The binder, a nanobody, covers a surface of excinuclease ABC subunit C from Cytophagales where aromatic residues on strands adjoin a largely helical, proline-containing stretch. All structures and binding effects described here are computed, and none has been measured.

Target sequence: MDTFTVYILYSPTIDKFYIGYTSNIEQRLHFHNDSDKNKIWTKRGQPWEVFFTIQGLHKSQALKIEKYIKRMKSKKHIQELPNNPKSVEELKVKFR

Starting nanobody: QVQLQESGGGLVMTGGSLRLSCAVSGRTVKIYAMAWFRQAPGKEREFVSGMRLSPRYTYSADSVKDRFTISRDKTKNTVYLQMNSLKPEDTAVYYCAADTKGTSSYYVDESRYNYWGQGTQVTVSS

Predicted structure:
Amino acid sequence: MDTFTVYILYSPTIDKFYIGYTSNIEQRLHFHNDSDKNKIWTKRGQPWEVFFTIQGLHKSQALKIEKYIKRMKSKKHIQELPNNPKSVEELKVKFR
Amino acid sequence: QVQLQESGGGLVMTGGSLRLSCAVSGRTVKIYAMAWFRQAPGKEREFVSGMRLSPRYTYSADSVKDRFTISRDKTKNTVYLQMNSLKPEDTAVYYCAADTKGTSSYYVDESRYNYWGQGTQVTVSS
């Protein structure tokens, strides 16, 4: 039973959020911070810090939640997620 | 090792104001968030107000959000809770808490915060 995580990273360097999903958050964080392997756009933001995660998801559920958060396009709404446990649970139910 | 020391508590009349301070000392590790919690007699400890340091973001419980303001003085390594329009319901021991783990737990969860002060008493008399 593989589980997926929607993760949100923050870069203090460029003041930007990055949203993704993965089945291995540790490996994925290492990739974003690897100076040799990272793509140019996220390389400029190193070091990346974990801001928030939503764990224990099915793959299709994680994809849908990731897309939903990306469509918000609002730093304010992203920053509010860790303050809203009920909202996060509603997202998990909505995209079951 | 981080130590947190609260101060500024005391007795105040309904409608009054207090400013709590949380001095941060000890070996410096990165602090991701700071928060204030409170515990009234016979009740569970509850979240009051907090701030994430990077990116900067402040958040407060609905019951206090128009009356209490959290702030930080980087030069003194101190976090403040300005409490205005105090009510008897605000009577509690107030605790300062810090998150040095950078985990993804919710801001309102006590489990997010791994360092805690010993508390300061606030008493609001009618």

Numbering is sequential along each chain and follows no antibody scheme. At the start, the binder's CDR1 reaches target Glu49, CDR2 lies over target Phe51 and Gln79, and CDR3 spans target Phe52, Thr53 and the stretch from Pro82 to Val88. Every mutation is in the binder, and each mutant is built on and compared with the best design so far, initially the starting nanobody.

## Mutant 1: p.Asp109Tyr

Binder Asp109, in CDR3, has no steady contact with the target. With tyrosine there, the calculation shows no preference, and the starting design stays. Tyr109 and neighboring Val108 both come to rest on target Pro85, but this added contact appears to be worth little.

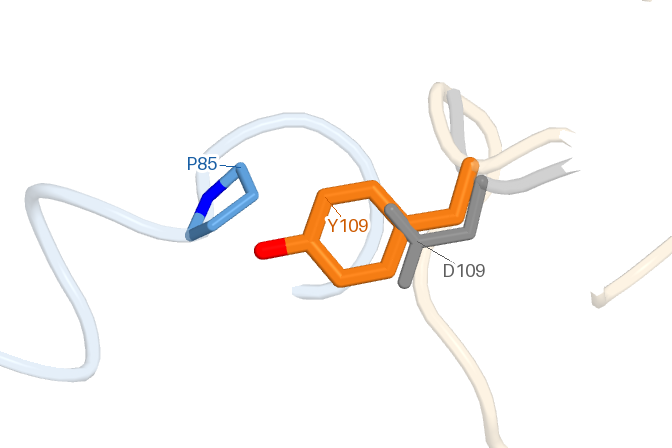
The p.Asp109Tyr mutation beside target Pro85, with the old side chain gray, the new one orange and target residues blue. Throughout, dashed lines are the polar contacts of just the one model drawn; the text counts only contacts that most of the models share.

## Mutant 2: p.Tyr106Gly

In CDR3, binder Tyr106 packs against target Phe52, Pro82, Asn84, Pro85 and Val88. Its replacement by glycine is strongly disfavored by the calculation and is dropped. The mutant has no reliably predicted binding position, which suggests that the ring anchors CDR3 on this mostly nonpolar patch.

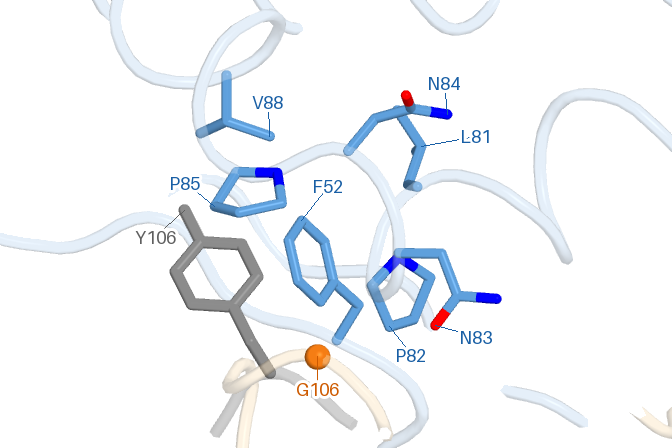
The p.Tyr106Gly mutation among target Phe52, Pro82, Pro85 and Val88.

## Mutant 3: p.Tyr57Leu + p.Asp109Tyr

Binder Tyr57, in CDR2, lies against target Gln79 and Glu80, while Asp109 has no lasting partner. The calculation favors the pair, which becomes the best design so far.

Leu57 trades Glu80 for target Phe51, and Tyr109 again meets Pro85. Binder Arg52 and Tyr59 gain hydrogen bonds to the backbone of target Val50 and Gln79, respectively. Since Tyr109 alone was neutral, a better fit of leucine against Phe51 is a plausible cause, although Leu57 is not tested separately.

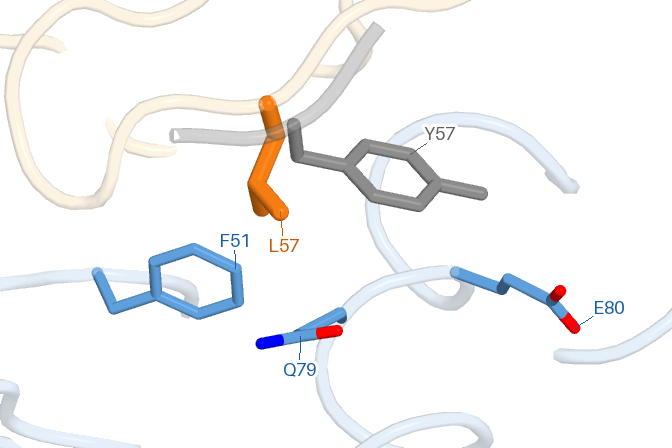
The p.Tyr57Leu mutation with target Phe51, Gln79 and Glu80.

## Mutant 4: p.Tyr109Phe

Binder Tyr109 rests on target Pro85, and phenylalanine removes only its hydroxyl. The calculation rates the two about equally, so tyrosine stays. Phe109 makes the same contact, implying that the hydroxyl contributes little.

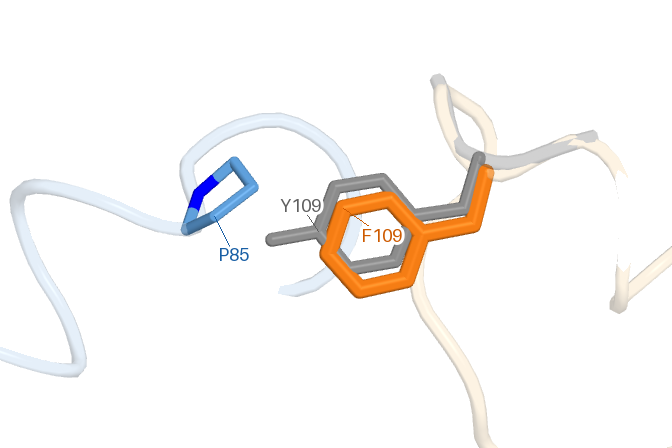
The p.Tyr109Phe mutation next to target Pro85.

## Mutant 5: p.Arg52Gly

Binder Arg52, in CDR2, hydrogen-bonds to the backbone of target Val50 and Phe51 and packs against Phe51. Glycine is heavily disfavored by the calculation, and arginine remains. The mutant cannot be placed on the target with confidence. Arginine probably matters because it combines a long packing surface with hydrogen-bond donors suited to a strand's exposed carbonyls.

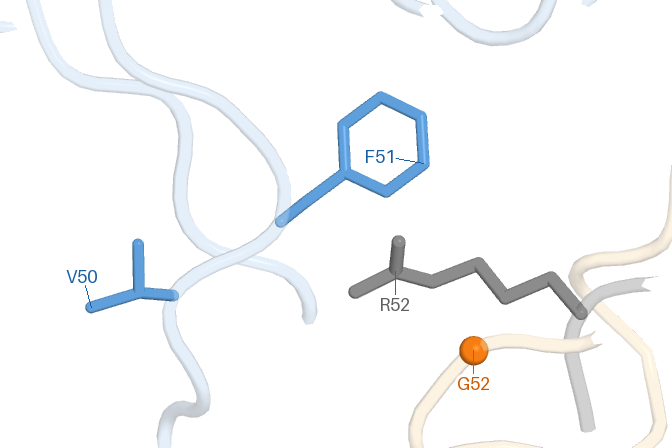
The p.Arg52Gly mutation with target Val50 and Phe51.

## Mutant 6: p.Leu57Phe + p.Ser104Met

Binder Leu57 touches target Phe51 and Gln79. Ser104, in CDR3, lies against target Phe52 and Thr53 and hydrogen-bonds to the latter. Together the mutations are disfavored by the calculation, and neither is kept. Phe57 retains only Gln79, while Met104 leaves serine's partners for target Val50. Either larger side chain may fit poorly, and their effects cannot be separated.

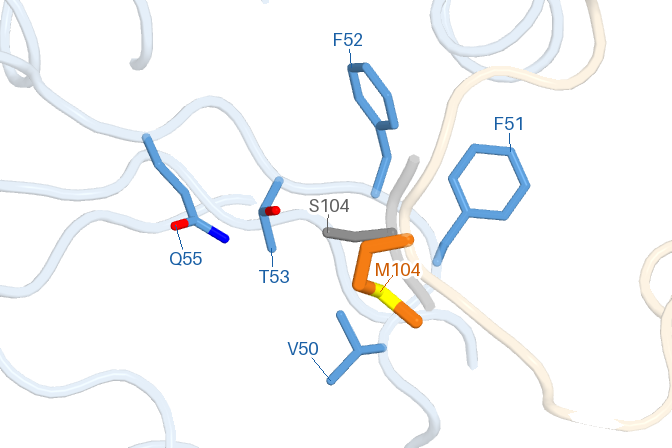
The p.Ser104Met mutation near target Val50, Phe52 and Thr53.

## Mutant 7: p.Arg52Tyr

Tyrosine replaces binder Arg52, which bonds to the backbone of target Val50 and Phe51 and lies against Phe51. The calculation disfavors the exchange, leaving arginine in place. Tyr52 preserves both the packing and the hydrogen bond at Phe51 but loses Val50. A rigid, neutral ring may suit this strand less well than a flexible, charged side chain.

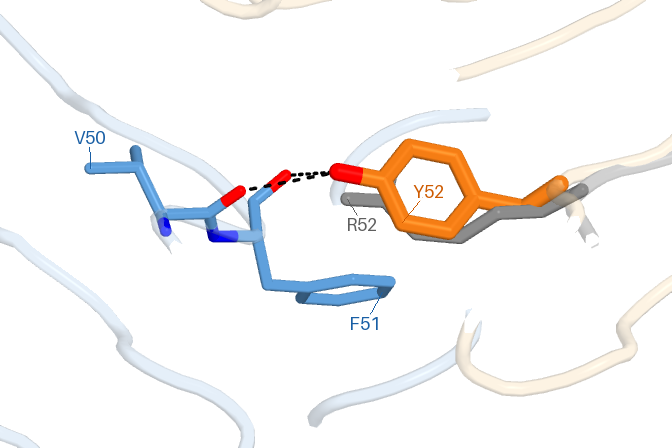
The p.Arg52Tyr mutation beside target Val50 and Phe51.

## Mutant 8: p.Tyr59Leu

In CDR2, binder Tyr59 hydrogen-bonds to the backbone of target Gln79 and contacts Gln79, Glu80 and Asn83. Leucine is disfavored by the calculation and is not adopted. Only the Asn83 contact survives, probably because leucine lacks the reach and hydroxyl needed to engage the helix backbone.

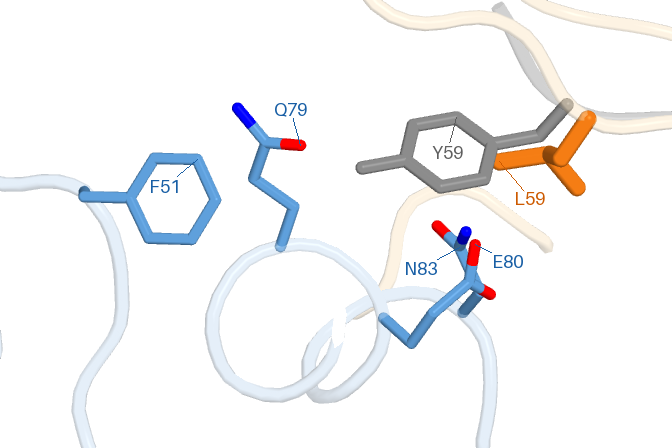
The p.Tyr59Leu mutation with target Gln79, Glu80 and Asn83.

## Mutant 9: p.Tyr107Asp

Binder Tyr107, in CDR3, touches target Pro82, and their backbones share a hydrogen bond. Aspartate is favored by the calculation and joins the best design so far.

Asp107 keeps both interactions, so neither requires the ring. Binder Arg52 and Tyr59 now reach Pro82, and Val108 reaches target Asn83. Meanwhile Arg52 loses its bond to target Val50, and packing fades between Tyr59 and target Gln79 and between Ser104 and target Phe52. The smaller residue may let its neighbors settle around Pro82, but these mixed changes give no clear explanation.

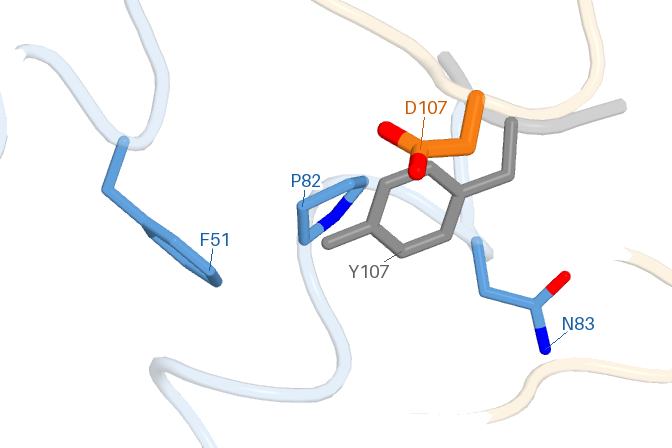
The p.Tyr107Asp mutation near target Phe51, Pro82 and Asn83.

## Mutant 10: p.Val108Gln

Binder Val108, in CDR3, sits against target Asn83 and Pro85. The calculation disfavors glutamine, so valine is retained. Gln108 touches only Pro85, and binder Tyr59 loses target Pro82. A branched, nonpolar side chain seems to fit here better than a long polar one.

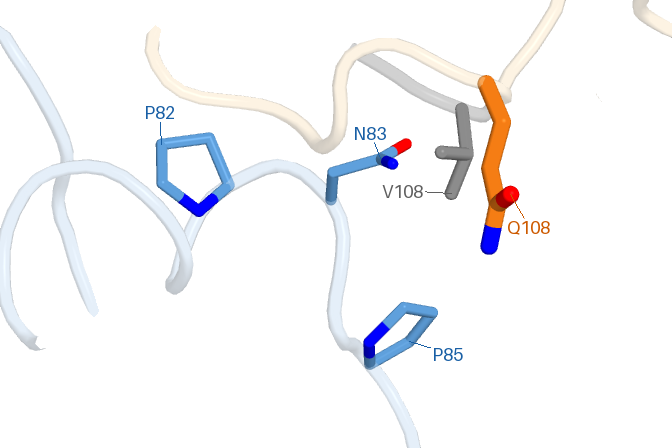
The p.Val108Gln mutation with target Pro82, Asn83 and Pro85.

## Mutant 11: p.Arg52Tyr

With Asp107 present, binder Arg52 bonds to the backbone of target Phe51 and packs against Phe51 and Pro82. In this setting tyrosine is strongly disfavored by the calculation and is discarded. Tyr52 keeps the packing but has no hydrogen bond, and binder Tyr59 loses Pro82. The missing bond may explain why the penalty exceeds that in mutant 7.

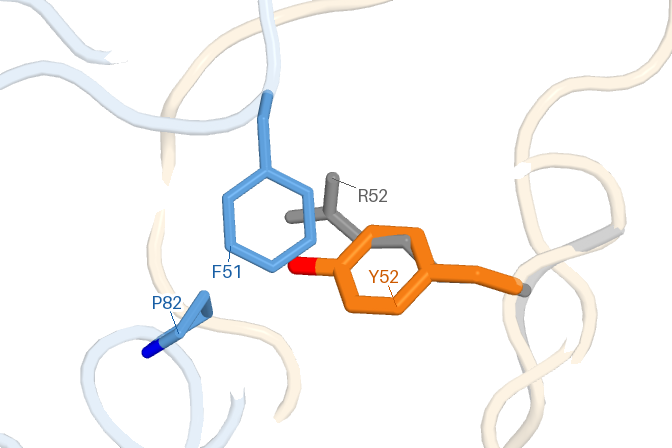
The p.Arg52Tyr mutation beside target Phe51 and Pro82.

## Mutant 12: p.Arg52Met

Methionine offers a flexible, uncharged chain in place of binder Arg52, which contacts target Phe51 and Pro82 and bonds to the Phe51 backbone. The calculation disfavors it by a wide margin, and arginine stays. No dependable arrangement of the complex emerges. Length and flexibility thus seem insufficient without the guanidinium group.

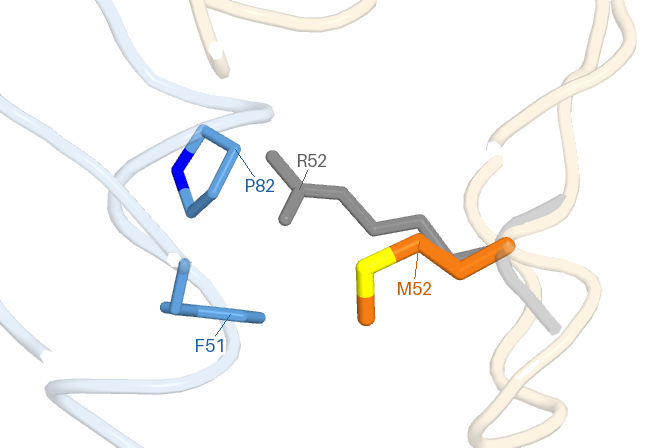
The p.Arg52Met mutation, laid onto the earlier design's pose, with target Phe51 and Pro82.

## Mutant 13: p.Ser104Pro + p.Tyr106Asn

Binder Ser104 now only grazes target Phe52 and Thr53, while Tyr106 packs against target Phe52, Pro82, Pro85 and Val88. This combination is disfavored by the calculation and is set aside. Pro104 touches target Val50 and hydrogen-bonds to Thr53 through its backbone. Asn106 bonds to the backbone of target Leu81 but no longer reaches Val88. Loss of the ring may outweigh the new bonds, although neither mutation is tested alone.

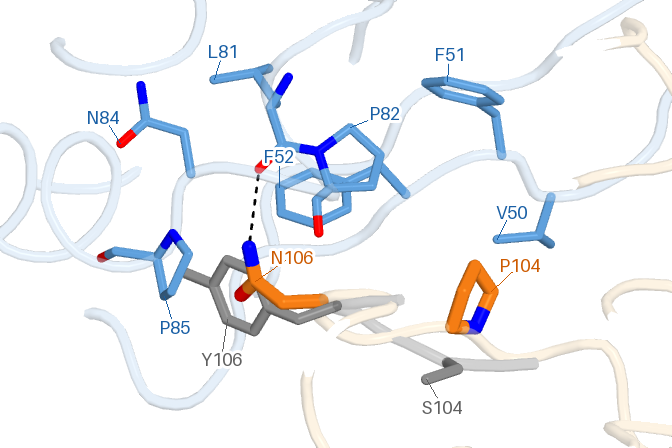
The p.Ser104Pro + p.Tyr106Asn mutations with target Val50, Phe52, Leu81, Pro82 and Pro85.

## Mutant 14: p.Ser104Gly

Glycine removes the side chain of binder Ser104, which makes only faint contact with target Phe52 and Thr53. The calculation favors this mutant, making it the best design so far. The Gly104 backbone hydrogen-bonds to Thr53, including to its main chain. Glycine's small size and conformational freedom probably let the loop pair with the strand, here with Tyr106 still in place.

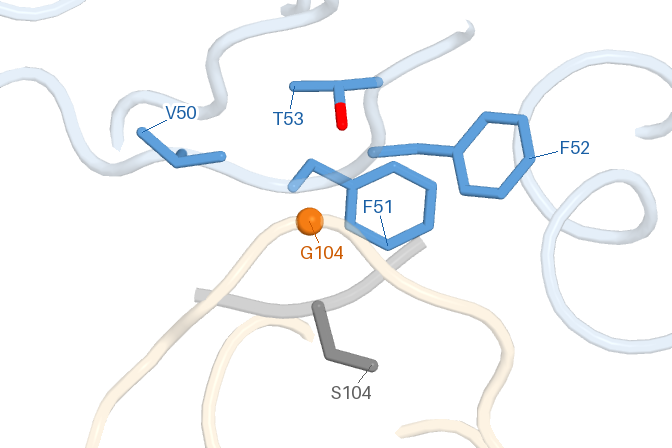
The p.Ser104Gly mutation alongside target Val50, Phe51, Phe52 and Thr53.

## Mutant 15: p.Tyr106Thr

Binder Tyr106 still covers target Phe52, Pro82, Pro85 and Val88. Threonine is disfavored by the calculation, and tyrosine is kept. Thr106 hydrogen-bonds to the Pro82 backbone but gives up the packing. As the glycine and asparagine mutants also suggest, this patch seems to need a broad nonpolar surface.

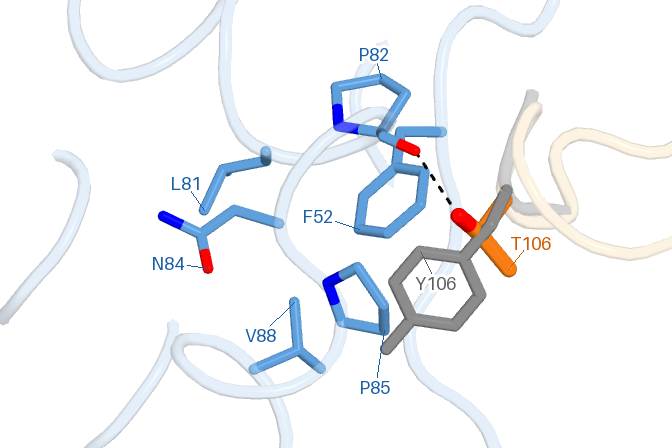
The p.Tyr106Thr mutation among target Phe52, Pro82, Pro85 and Val88.

## Mutant 16: p.Ser105Arg

Binder Ser105, in CDR3, just brushes target Phe52. The calculation is indifferent to arginine here, so serine stays. Arg105 makes the same marginal contact, which suggests that the side chain points mostly into solvent.

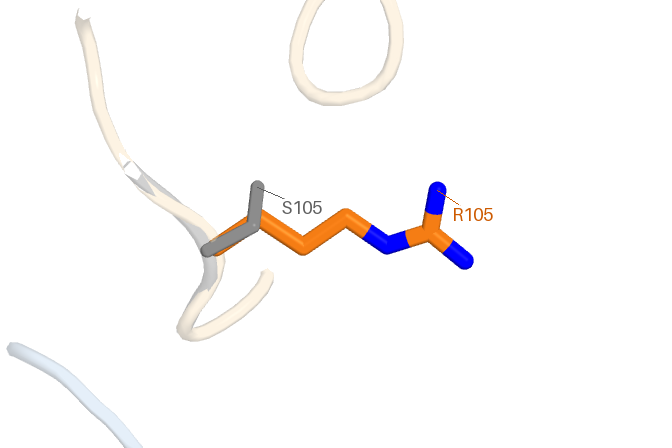
The p.Ser105Arg mutation, with no target residue close enough to be drawn.

## Mutant 17: p.Ser105Gly

Glycine replaces binder Ser105, which scarcely meets target Phe52. The change is neither favored nor disfavored by the calculation and is not carried forward. Gly105 only skims target Phe52 and Pro82, consistent with a position where side-chain size matters little.

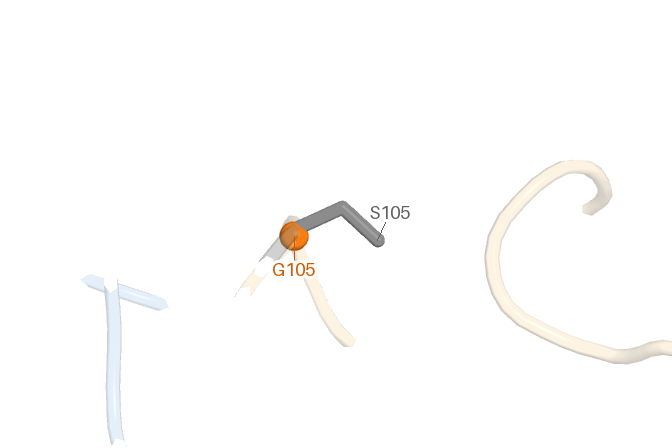
The p.Ser105Gly mutation, with no target residue near enough to appear.

## Mutant 18: p.Val108Ile

Binder Val108 contacts target Asn83 and Pro85, and isoleucine extends it by one carbon. The calculation finds little difference, and valine remains. Ile108 keeps both partners, apparently because it preserves the branched, nonpolar character that glutamine lacks.

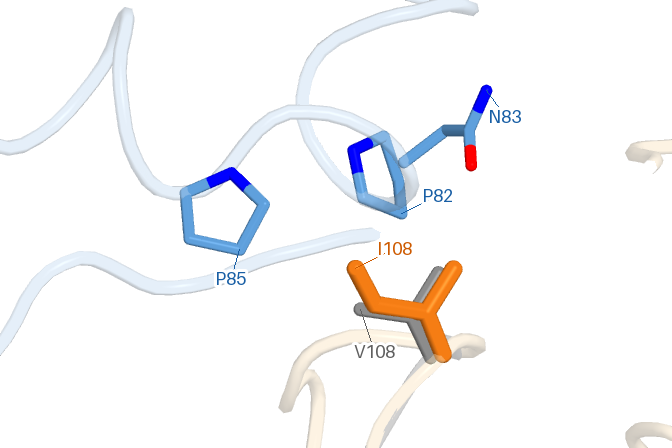
The p.Val108Ile mutation with target Pro82, Asn83 and Pro85.

## What the predictions favor

The best design overall is mutant 14, which carries p.Tyr57Leu + p.Ser104Gly + p.Tyr107Asp + p.Asp109Tyr. The calculation strongly favors it over the starting nanobody, and its interface is predicted with confidence.

Final nanobody: QVQLQESGGGLVMTGGSLRLSCAVSGRTVKIYAMAWFRQAPGKEREFVSGMRLSPRLTYSADSVKDRFTISRDKTKNTVYLQMNSLKPEDTAVYYCAADTKGTGSYDVYESRYNYWGQGTQVTVSS

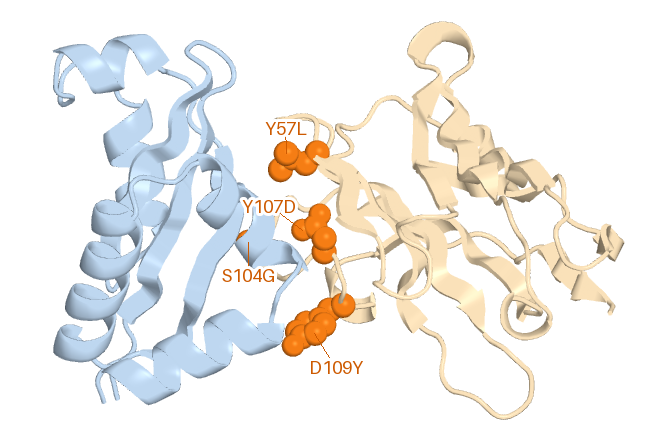
The whole final complex, with the target pale blue, the binder pale orange and side chains that differ from the start as orange spheres.

Predicted binding depends most clearly on binder Arg52, which packs against target Phe51 and bonds to its backbone, and binder Tyr106, which covers target Phe52, Pro82, Pro85 and Val88. Around them, the predictions favor tyrosine at binder position 59 to reach the target Gln79 backbone, glycine at 104 to pair with target Thr53, aspartate over tyrosine at 107, and valine or isoleucine at 108 against target Asn83 and Pro85. Leucine at 57 appears to suit target Phe51, though the evidence comes from paired mutations.

Binder positions 105 and 109 tolerate the residues tried. Binder Lys30 forms a salt bridge with target Glu49, Ser54 hydrogen-bonds to the same residue, and Pro55 packs against target Tyr10 and Phe51, but their importance is untested. The predictions argue against replacing Arg52, shrinking Tyr106 or Tyr59, placing a long polar side chain at 108, and enlarging positions 57 and 104 together.